# Nanobody substitutions against a Nitrososphaera winged-helix regulator

A tryptophan set in a helix is the most distinctive residue of this binding site, which lies on a winged helix-turn-helix transcriptional regulator from Nitrososphaera. The binder is a nanobody, numbered sequentially along its chain rather than by an antibody scheme. All structures and changes in binding here come from computation, not experiment.

Target sequence: MKRDRRNFYPSLRVISKILRILLENPTITRTDLCQKAGLNYSRFLNHLDWLGQKGIIELKLDSCRVVVTLTKNGREFTMMLNQNNIR

Starting nanobody: QVQLQESGGGLVQPGGSLRLSCAASGTDLSLSGNGWYRQAPGKERELVASIFRGDVILYAESVEGRFTISRDNVKNTLYLQMNSLKPEDTAMYYCRDGLSGSWGQGTQVTVSS

Computed backbone of the complex, before any changes:
């Protein structure tokens, strides 16, 4: 685990949780997103970096603050992940 | 109309390998995201691996490093290479096409001594 610092691999559960929060909160700061996800900040930032690198999220300026938002590809990806459950 | 046919399951010893295939007709797997899911007796169906636009790939933590999802767009077939299999991987495995929302009928994987 510590030996994988050079190669980050995201957790599906964490990615899914972050994306659900972003779908429900289109204008949210990184700090608020991290708090809602209930994650350690370092782990959260690694997942955000991965999401940004894959073009799923982007950072935007909204009224003097920087918010996290889903890209068009990010919304499609989130909807695909959410379509898989019936009880 | 849309049909997904899984194959490649079977009985294997711990540490063994299997390669699952999901041949699709009536849909084009390359137009959306696809995934492999599994359901063990008495448990809910869970996502094991997903591939979106060919370059966004995610795995469940329990299979990371052991399983590899891939897709052959010419054959319209989704694959799951499963290595280092464990008894807890025993389940019915299903593929799903995100565009159609369709499921296959499943293929059984049993990992036992």
């Amino acid at each position: 685990m510590k030996r994988d610092r050079r190669n980050f691999y995201p957790s599906l559960r964490v990615i899914s949780k972050i994306l659900r929060i972003l779908l429900e909160n289109p204008t949210i700061t990184r700090t608020d997103l991290c708090q809602k996800a209930g994650l350690n900040y370092s782990r959260f930032l690694n997942h955000l970096d991965w999401l940004g690198q894959k073009g799923i999220i982007e950072l935007k300026l909204d009224s003097c603050r920087v918010v996290v938002t889903l890209t068009k590809n990010g919304r499609e990806f989130t909807m695909m992940l959410n379509q898989n459950n019936i009880r | 109309q849309v049909q997904l046919q899984e194959s490649g399951g079977g009985l294997v010893q711990p540490g063994g390998s299997l390669r699952l295939s999901c041949a699709a007709s009536g849909t084009d797997l390359s137009l959306s995201g696809n995934g492999w899911y599994r359901q063990a007796p008495g448990k809910e169906r869970e996502l094991v691996a997903s591939i979106f636009r060919g370059d966004v790939i995610l795995y469940a933590e329990s299979v990371e490093g052991r399983f590899t999802i891939s897709r052959d767009n010419v054959k319209n077939t989704l694959y799951l290479q499963m290595n280092s299999l464990k008894p807890e991987d025993t389940a019915m495995y299903y593929c799903r096409d995100g565009l159609s929302g369709s499921w296959g009928q499943g293929t059984q994987v049993t990992v036992s001594s």

In the starting model, CDR2 covers the target's W50 and F77 and their neighbors, while framework residues and CDR3 reach the edges of the site. Each variant is compared with its parent, the best design up to that point.

## 1. G33W and Y59E

The binder's G33, in CDR1, grazes the target's M80, and Y59, in CDR2, meets the target's Y9 through packing and a backbone hydrogen bond. The variant is predicted to bind worse and has no reliable pose. Either added bulk or the lost aromatic ring could be responsible.

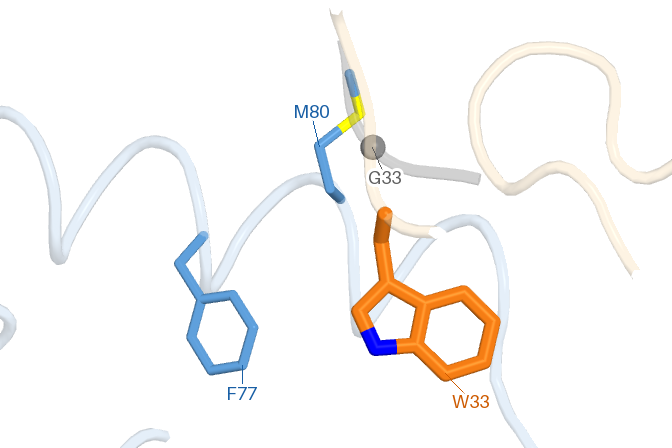
G33W beside the target's F77 and M80, with the old side chain gray, the new one orange and target residues blue. Here and below, any dashes link polar atoms that lie close in one sampled model; the text follows the consensus of the predictions, so the two can differ.

## 2. L58I

L58, in CDR2, lies against the target's P10, L12, I15, W50 and F77. With isoleucine, predicted binding is about the same, and the parent stays. I58 touches only L12 and I15 of that patch, so the contacts do not explain the tie.

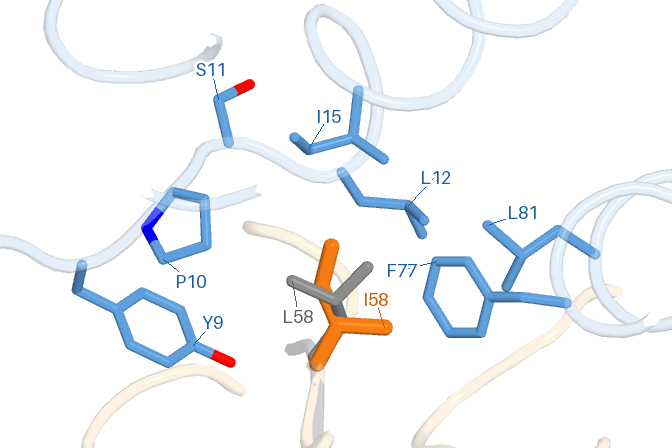
L58I near the target's L12, I15 and F77.

## 3. R53S

R53, in CDR2, hydrogen-bonds to the target's N73 and forms a salt bridge with its E76. Serine is computed to be unfavorable. No dependable pose emerges, plausibly because a short, neutral side chain cannot replace those interactions.

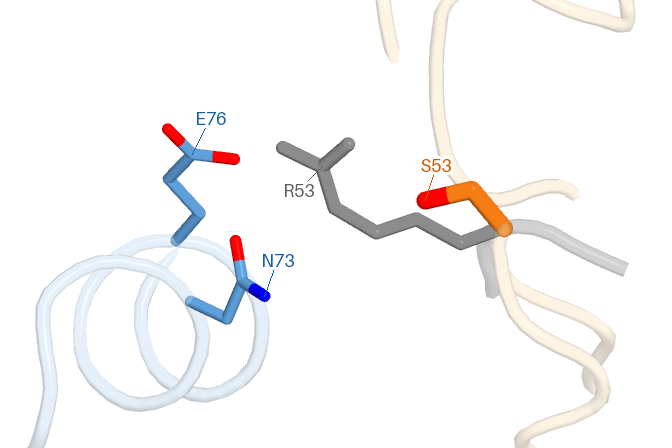
R53S laid onto the parent's pose, with the target's N73 and E76.

## 4. F52L

The ring of F52, in CDR2, rests on the target's E76, F77 and M80. The leucine variant is predicted to bind far better and becomes the parent.

The pose shifts, placing L52 against the target's N73 and F77. The binder's G33 gains a backbone hydrogen bond to the target's E76, and framework residues L47 and R45 reach its F77 and N85, although Y37 and R53 lose some contacts. A smaller hydrophobic side chain probably lets the binder seat more closely on this helix.

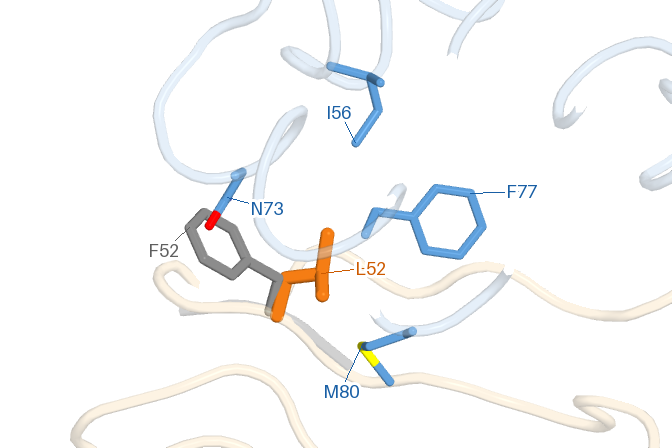
F52L with the old binder laid onto the new pose, among the target's I56, N73, F77 and M80.

## 5. S32P

S32, in CDR1, only brushes the target's E76. Proline here is predicted to bind far worse, and the complex cannot be placed with confidence. Its rigid ring may distort the neighboring G33 backbone.

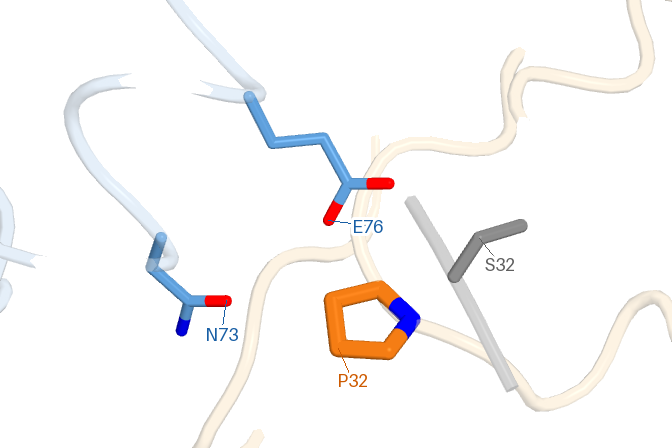
S32P laid onto the parent's pose, near the target's N73 and E76.

## 6. G54T and R96W

G54, in CDR2, has no consistent target contact, while R96, in CDR3, leans on the target's Q83. Together the substitutions are computed to be favorable, and both are carried forward.

T54 touches and hydrogen-bonds to the target's N73, and W96 spreads over its M79, M80 and Q83. The binder's R53 trades a backbone hydrogen bond to N73 for one to E76. A small hydroxyl suits an amide, and an indole suits methionines, but neither substitution can be credited alone.

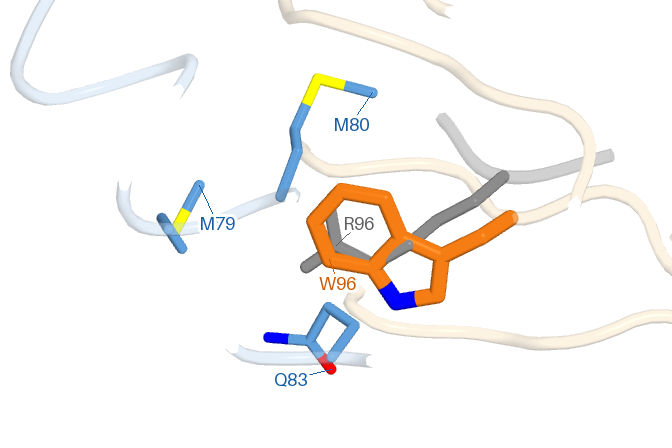
R96W beside the target's M79, M80 and Q83.

## 7. N34K and L52A

N34, in CDR1, is in marginal contact with the target's M80, and L52 sits against its N73, E76 and F77. This pair is predicted to bind far worse. The pose is uncertain, but alanine may leave a cavity, or lysine may bring charge too close to the methionine.

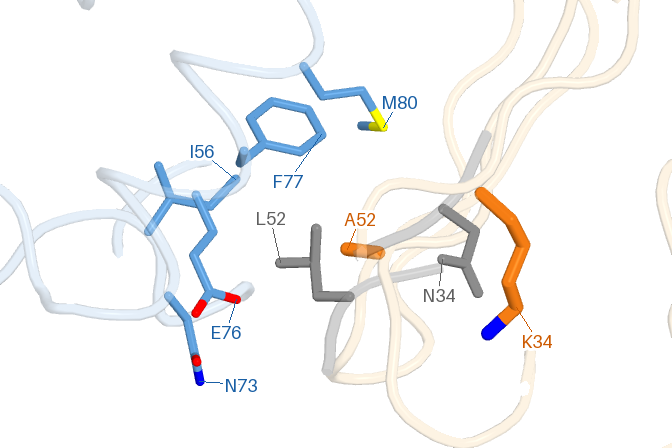
L52A and N34K near the target's N73, E76, F77 and M80.

## 8. R53K and L58I

R53 now holds the target's E76 through a backbone hydrogen bond, and L58 touches the target's W50, K54, I56 and F77. The variant is predicted to bind better and takes over as parent.

K53 keeps the bond to E76, and I58 keeps W50, I56 and F77. The binder's I57 gains a backbone hydrogen bond to the target's K54. These modest changes do not show which substitution matters.

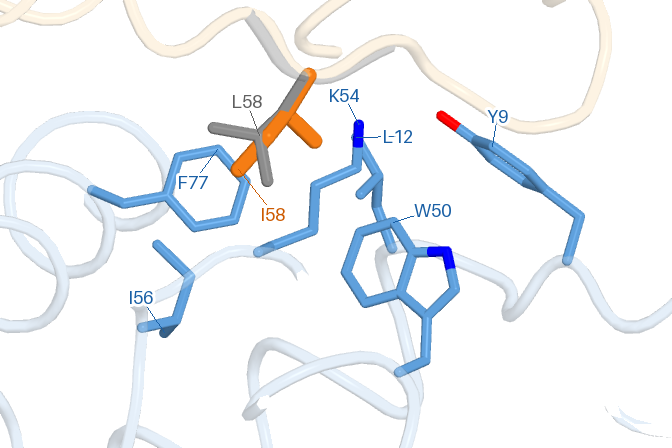
L58I among the target's W50, K54, I56 and F77.

## 9. G35E and T54H

The binder's G35 skims the target's M80, and T54 hydrogen-bonds to its N73. The combination is computed to be strongly unfavorable, with no trustworthy pose. Glutamate may crowd a nonpolar surface, or histidine may be too large to take threonine's place.

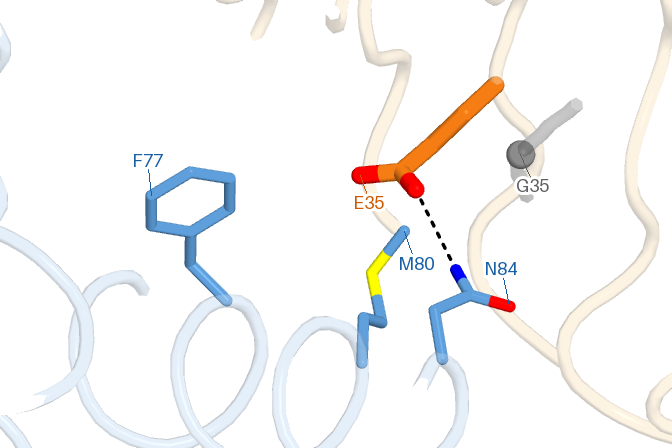
G35E near the target's F77, M80 and N84.

## 10. L52R

L52 nestles among the target's N73, E76 and F77. With arginine, the binder is predicted to bind far worse and finds no convincing placement. Despite the nearby glutamate, the space probably needs a compact, nonpolar side chain.

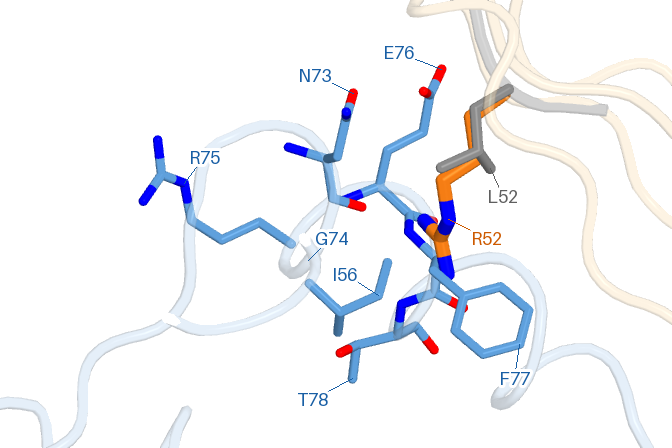
L52R laid onto the parent's pose, beside the target's I56 and the stretch from N73 to T78.

## 11. G33H

G33 offers the target's E76 a backbone hydrogen bond. Histidine is computed to be highly unfavorable.

H33 does hydrogen-bond to E76 and touch the target's M80. However, the binder's L52 loses E76 and F77, and K53 loses its backbone bond to E76. The new side chain seems to lever CDR2 off the helix.

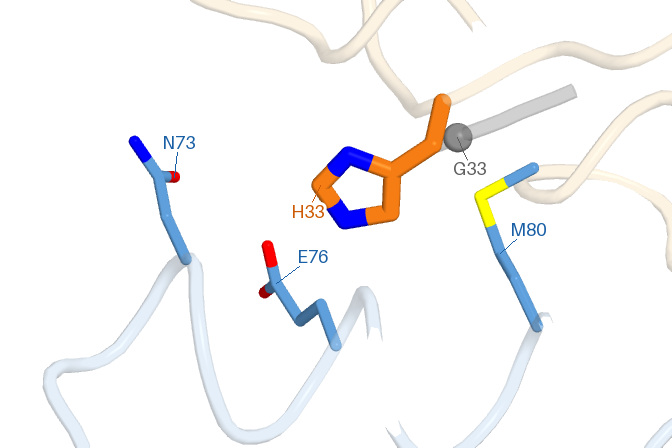
G33H beside the target's N73, E76 and M80.

## 12. I58F

I58 fits against the target's W50, I56 and F77. The phenylalanine variant is predicted to bind far worse.

F58 retains W50 and F77 but not I56. The binder's L47 and A60 both leave the target's L12, and L47 also leaves F77. The ring probably props the framework away from the surface.

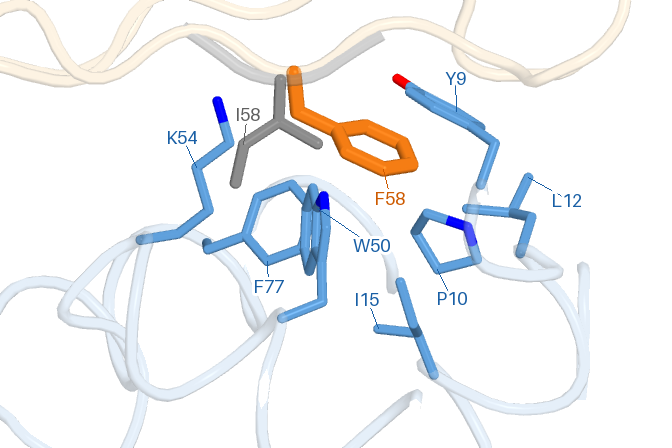
I58F near the target's L12, W50 and F77.

## 13. G33S and T54P

The binder's G33 and T54 hydrogen-bond to the target's E76 and N73, respectively. Replacing both is computed to be very unfavorable.

S33 merely grazes the target's M80, and P54 has no lasting contact. L52 and K53 also lose their hold on this helix's polar residues. The loss of that network is a likely cause, though each substitution's share is unknown.

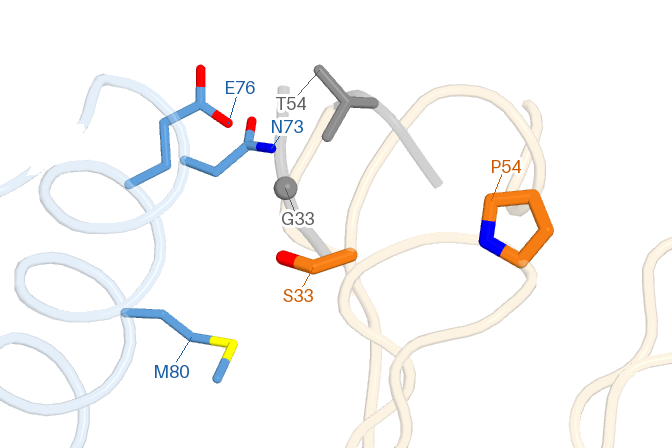
G33S and T54P near the target's N73, E76 and M80.

## 14. I58L

I58 contacts the target's W50, I56 and F77. Restoring leucine leaves predicted binding essentially unchanged, so the parent keeps isoleucine.

L58 adds contact with the target's K54, while the binder's I57 loses its backbone bond to that residue. The two isomers appear interchangeable, which suggests that R53K supplied most of the gain in variant 8.

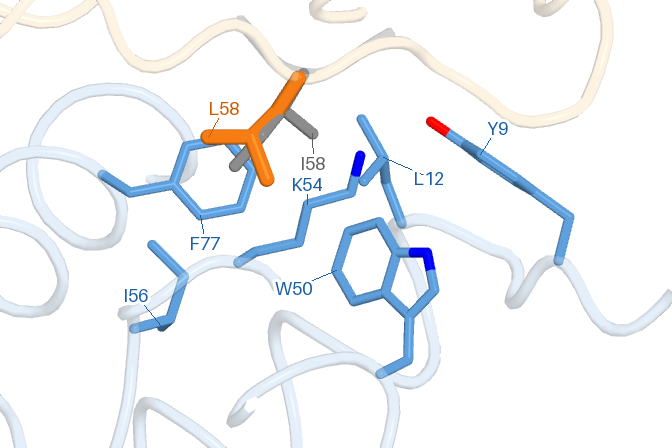
I58L among the target's W50, K54, I56 and F77.

## 15. T54L and I58W

T54 pairs with the target's N73, and I58 lies against its W50, I56 and F77. The double variant is predicted to bind far worse.

L54 makes no stable contact, and W58 keeps only W50 and F77. A few contacts form elsewhere, but the binder's L47 leaves the target's L12, and L52 and K53 release its E76. Both the missing hydroxyl and, as with phenylalanine, an oversized ring could contribute.

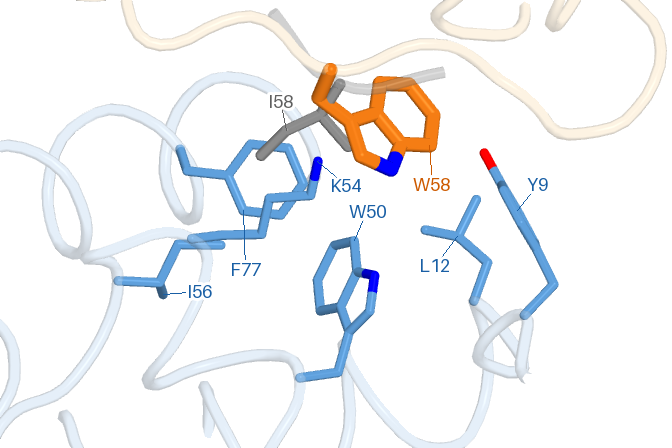
I58W near the target's L12, W50, I56 and F77.

## 16. V56L and W96H

The binder's V56, in CDR2, lightly touches the target's K54 and N73, while W96 covers its M80 and Q83. These substitutions are computed to be strongly unfavorable, and the pose becomes unreliable. Histidine offers less nonpolar surface, but crowding by leucine cannot be excluded.

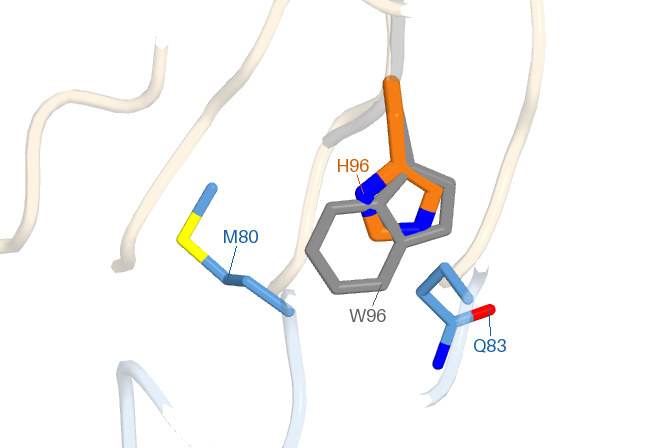
W96H laid onto the parent's pose, with the target's M80 and Q83.

## 17. G33D

The backbone of G33 hydrogen-bonds to the target's E76. With aspartate, the variant is predicted to bind far worse and yields no credible pose. Charge repulsion from E76 may add to the crowding inferred for histidine.

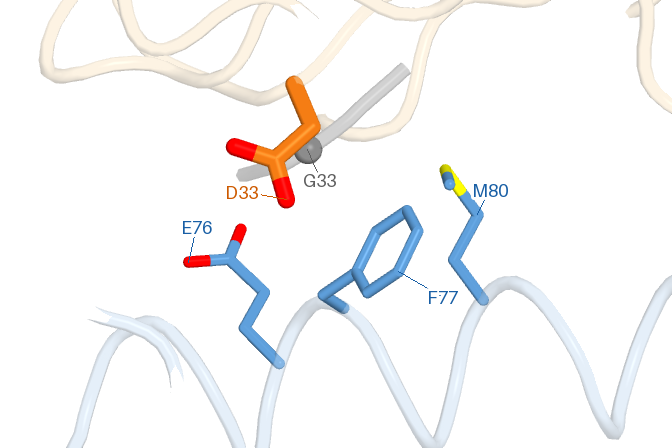
G33D beside the target's E76, F77 and M80.

## 18. L52F

L52 touches the target's N73, E76 and F77. A return to phenylalanine is computed to be highly unfavorable.

F52 reaches the target's I56, N73, F77 and M80, but the binder's K53 and I57 lose their backbone hydrogen bonds, and its S50 leaves M80. As variant 4 suggested, the ring appears too large for close seating.

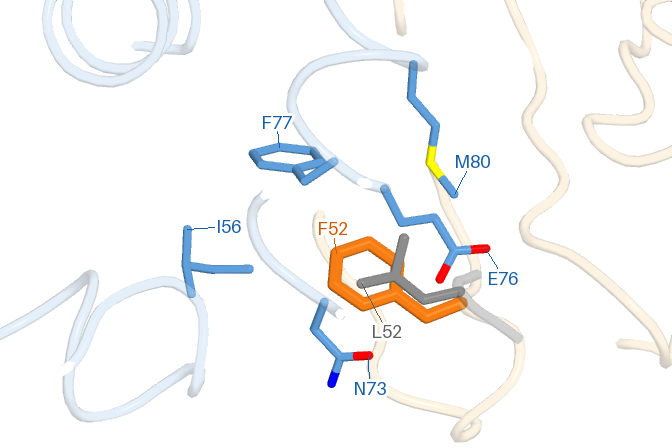
L52F among the target's I56, N73, E76, F77 and M80.

## The best design

Variant 8 is the best overall, carrying F52L, R53K, G54T, L58I and R96W. It is predicted to bind far better than the starting nanobody, and its interface is modelled with confidence.

Final sequence: QVQLQESGGGLVQPGGSLRLSCAASGTDLSLSGNGWYRQAPGKERELVASILKTDVIIYAESVEGRFTISRDNVKNTLYLQMNSLKPEDTAMYYCWDGLSGSWGQGTQVTVSS

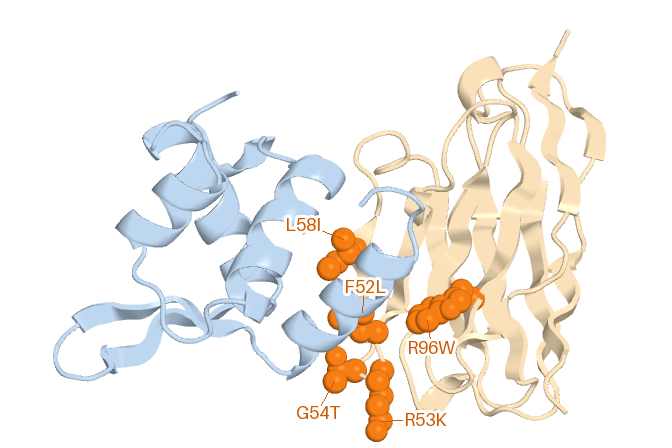
The final complex, with the target pale blue, the binder pale orange and side chains that differ from the start as orange spheres.

## What this target wants

The predictions favor medium-sized aliphatic side chains around the target's F77: leucine at binder position 52, and isoleucine or leucine at 58, next to the target's W50 and I56. Aromatic rings at either position, and arginine at 52, are best avoided.

They also favor a close backbone approach to the target's E76, with glycine at binder position 33 and lysine at 53. Every variant replacing that glycine is predicted to bind worse, as are those with proline at 32 or serine at 53. Threonine at 54 supplies a hydroxyl for the target's N73, and tryptophan at 96 covers its M80 and Q83, although these two are tested only alongside other substitutions.

At the rim, the binder's L47, Y59, A60 and E61 hold the target's Y9 to L12 stretch. Across the site, the predictions disfavor a larger side chain that makes contacts of its own while displacing those of its neighbors.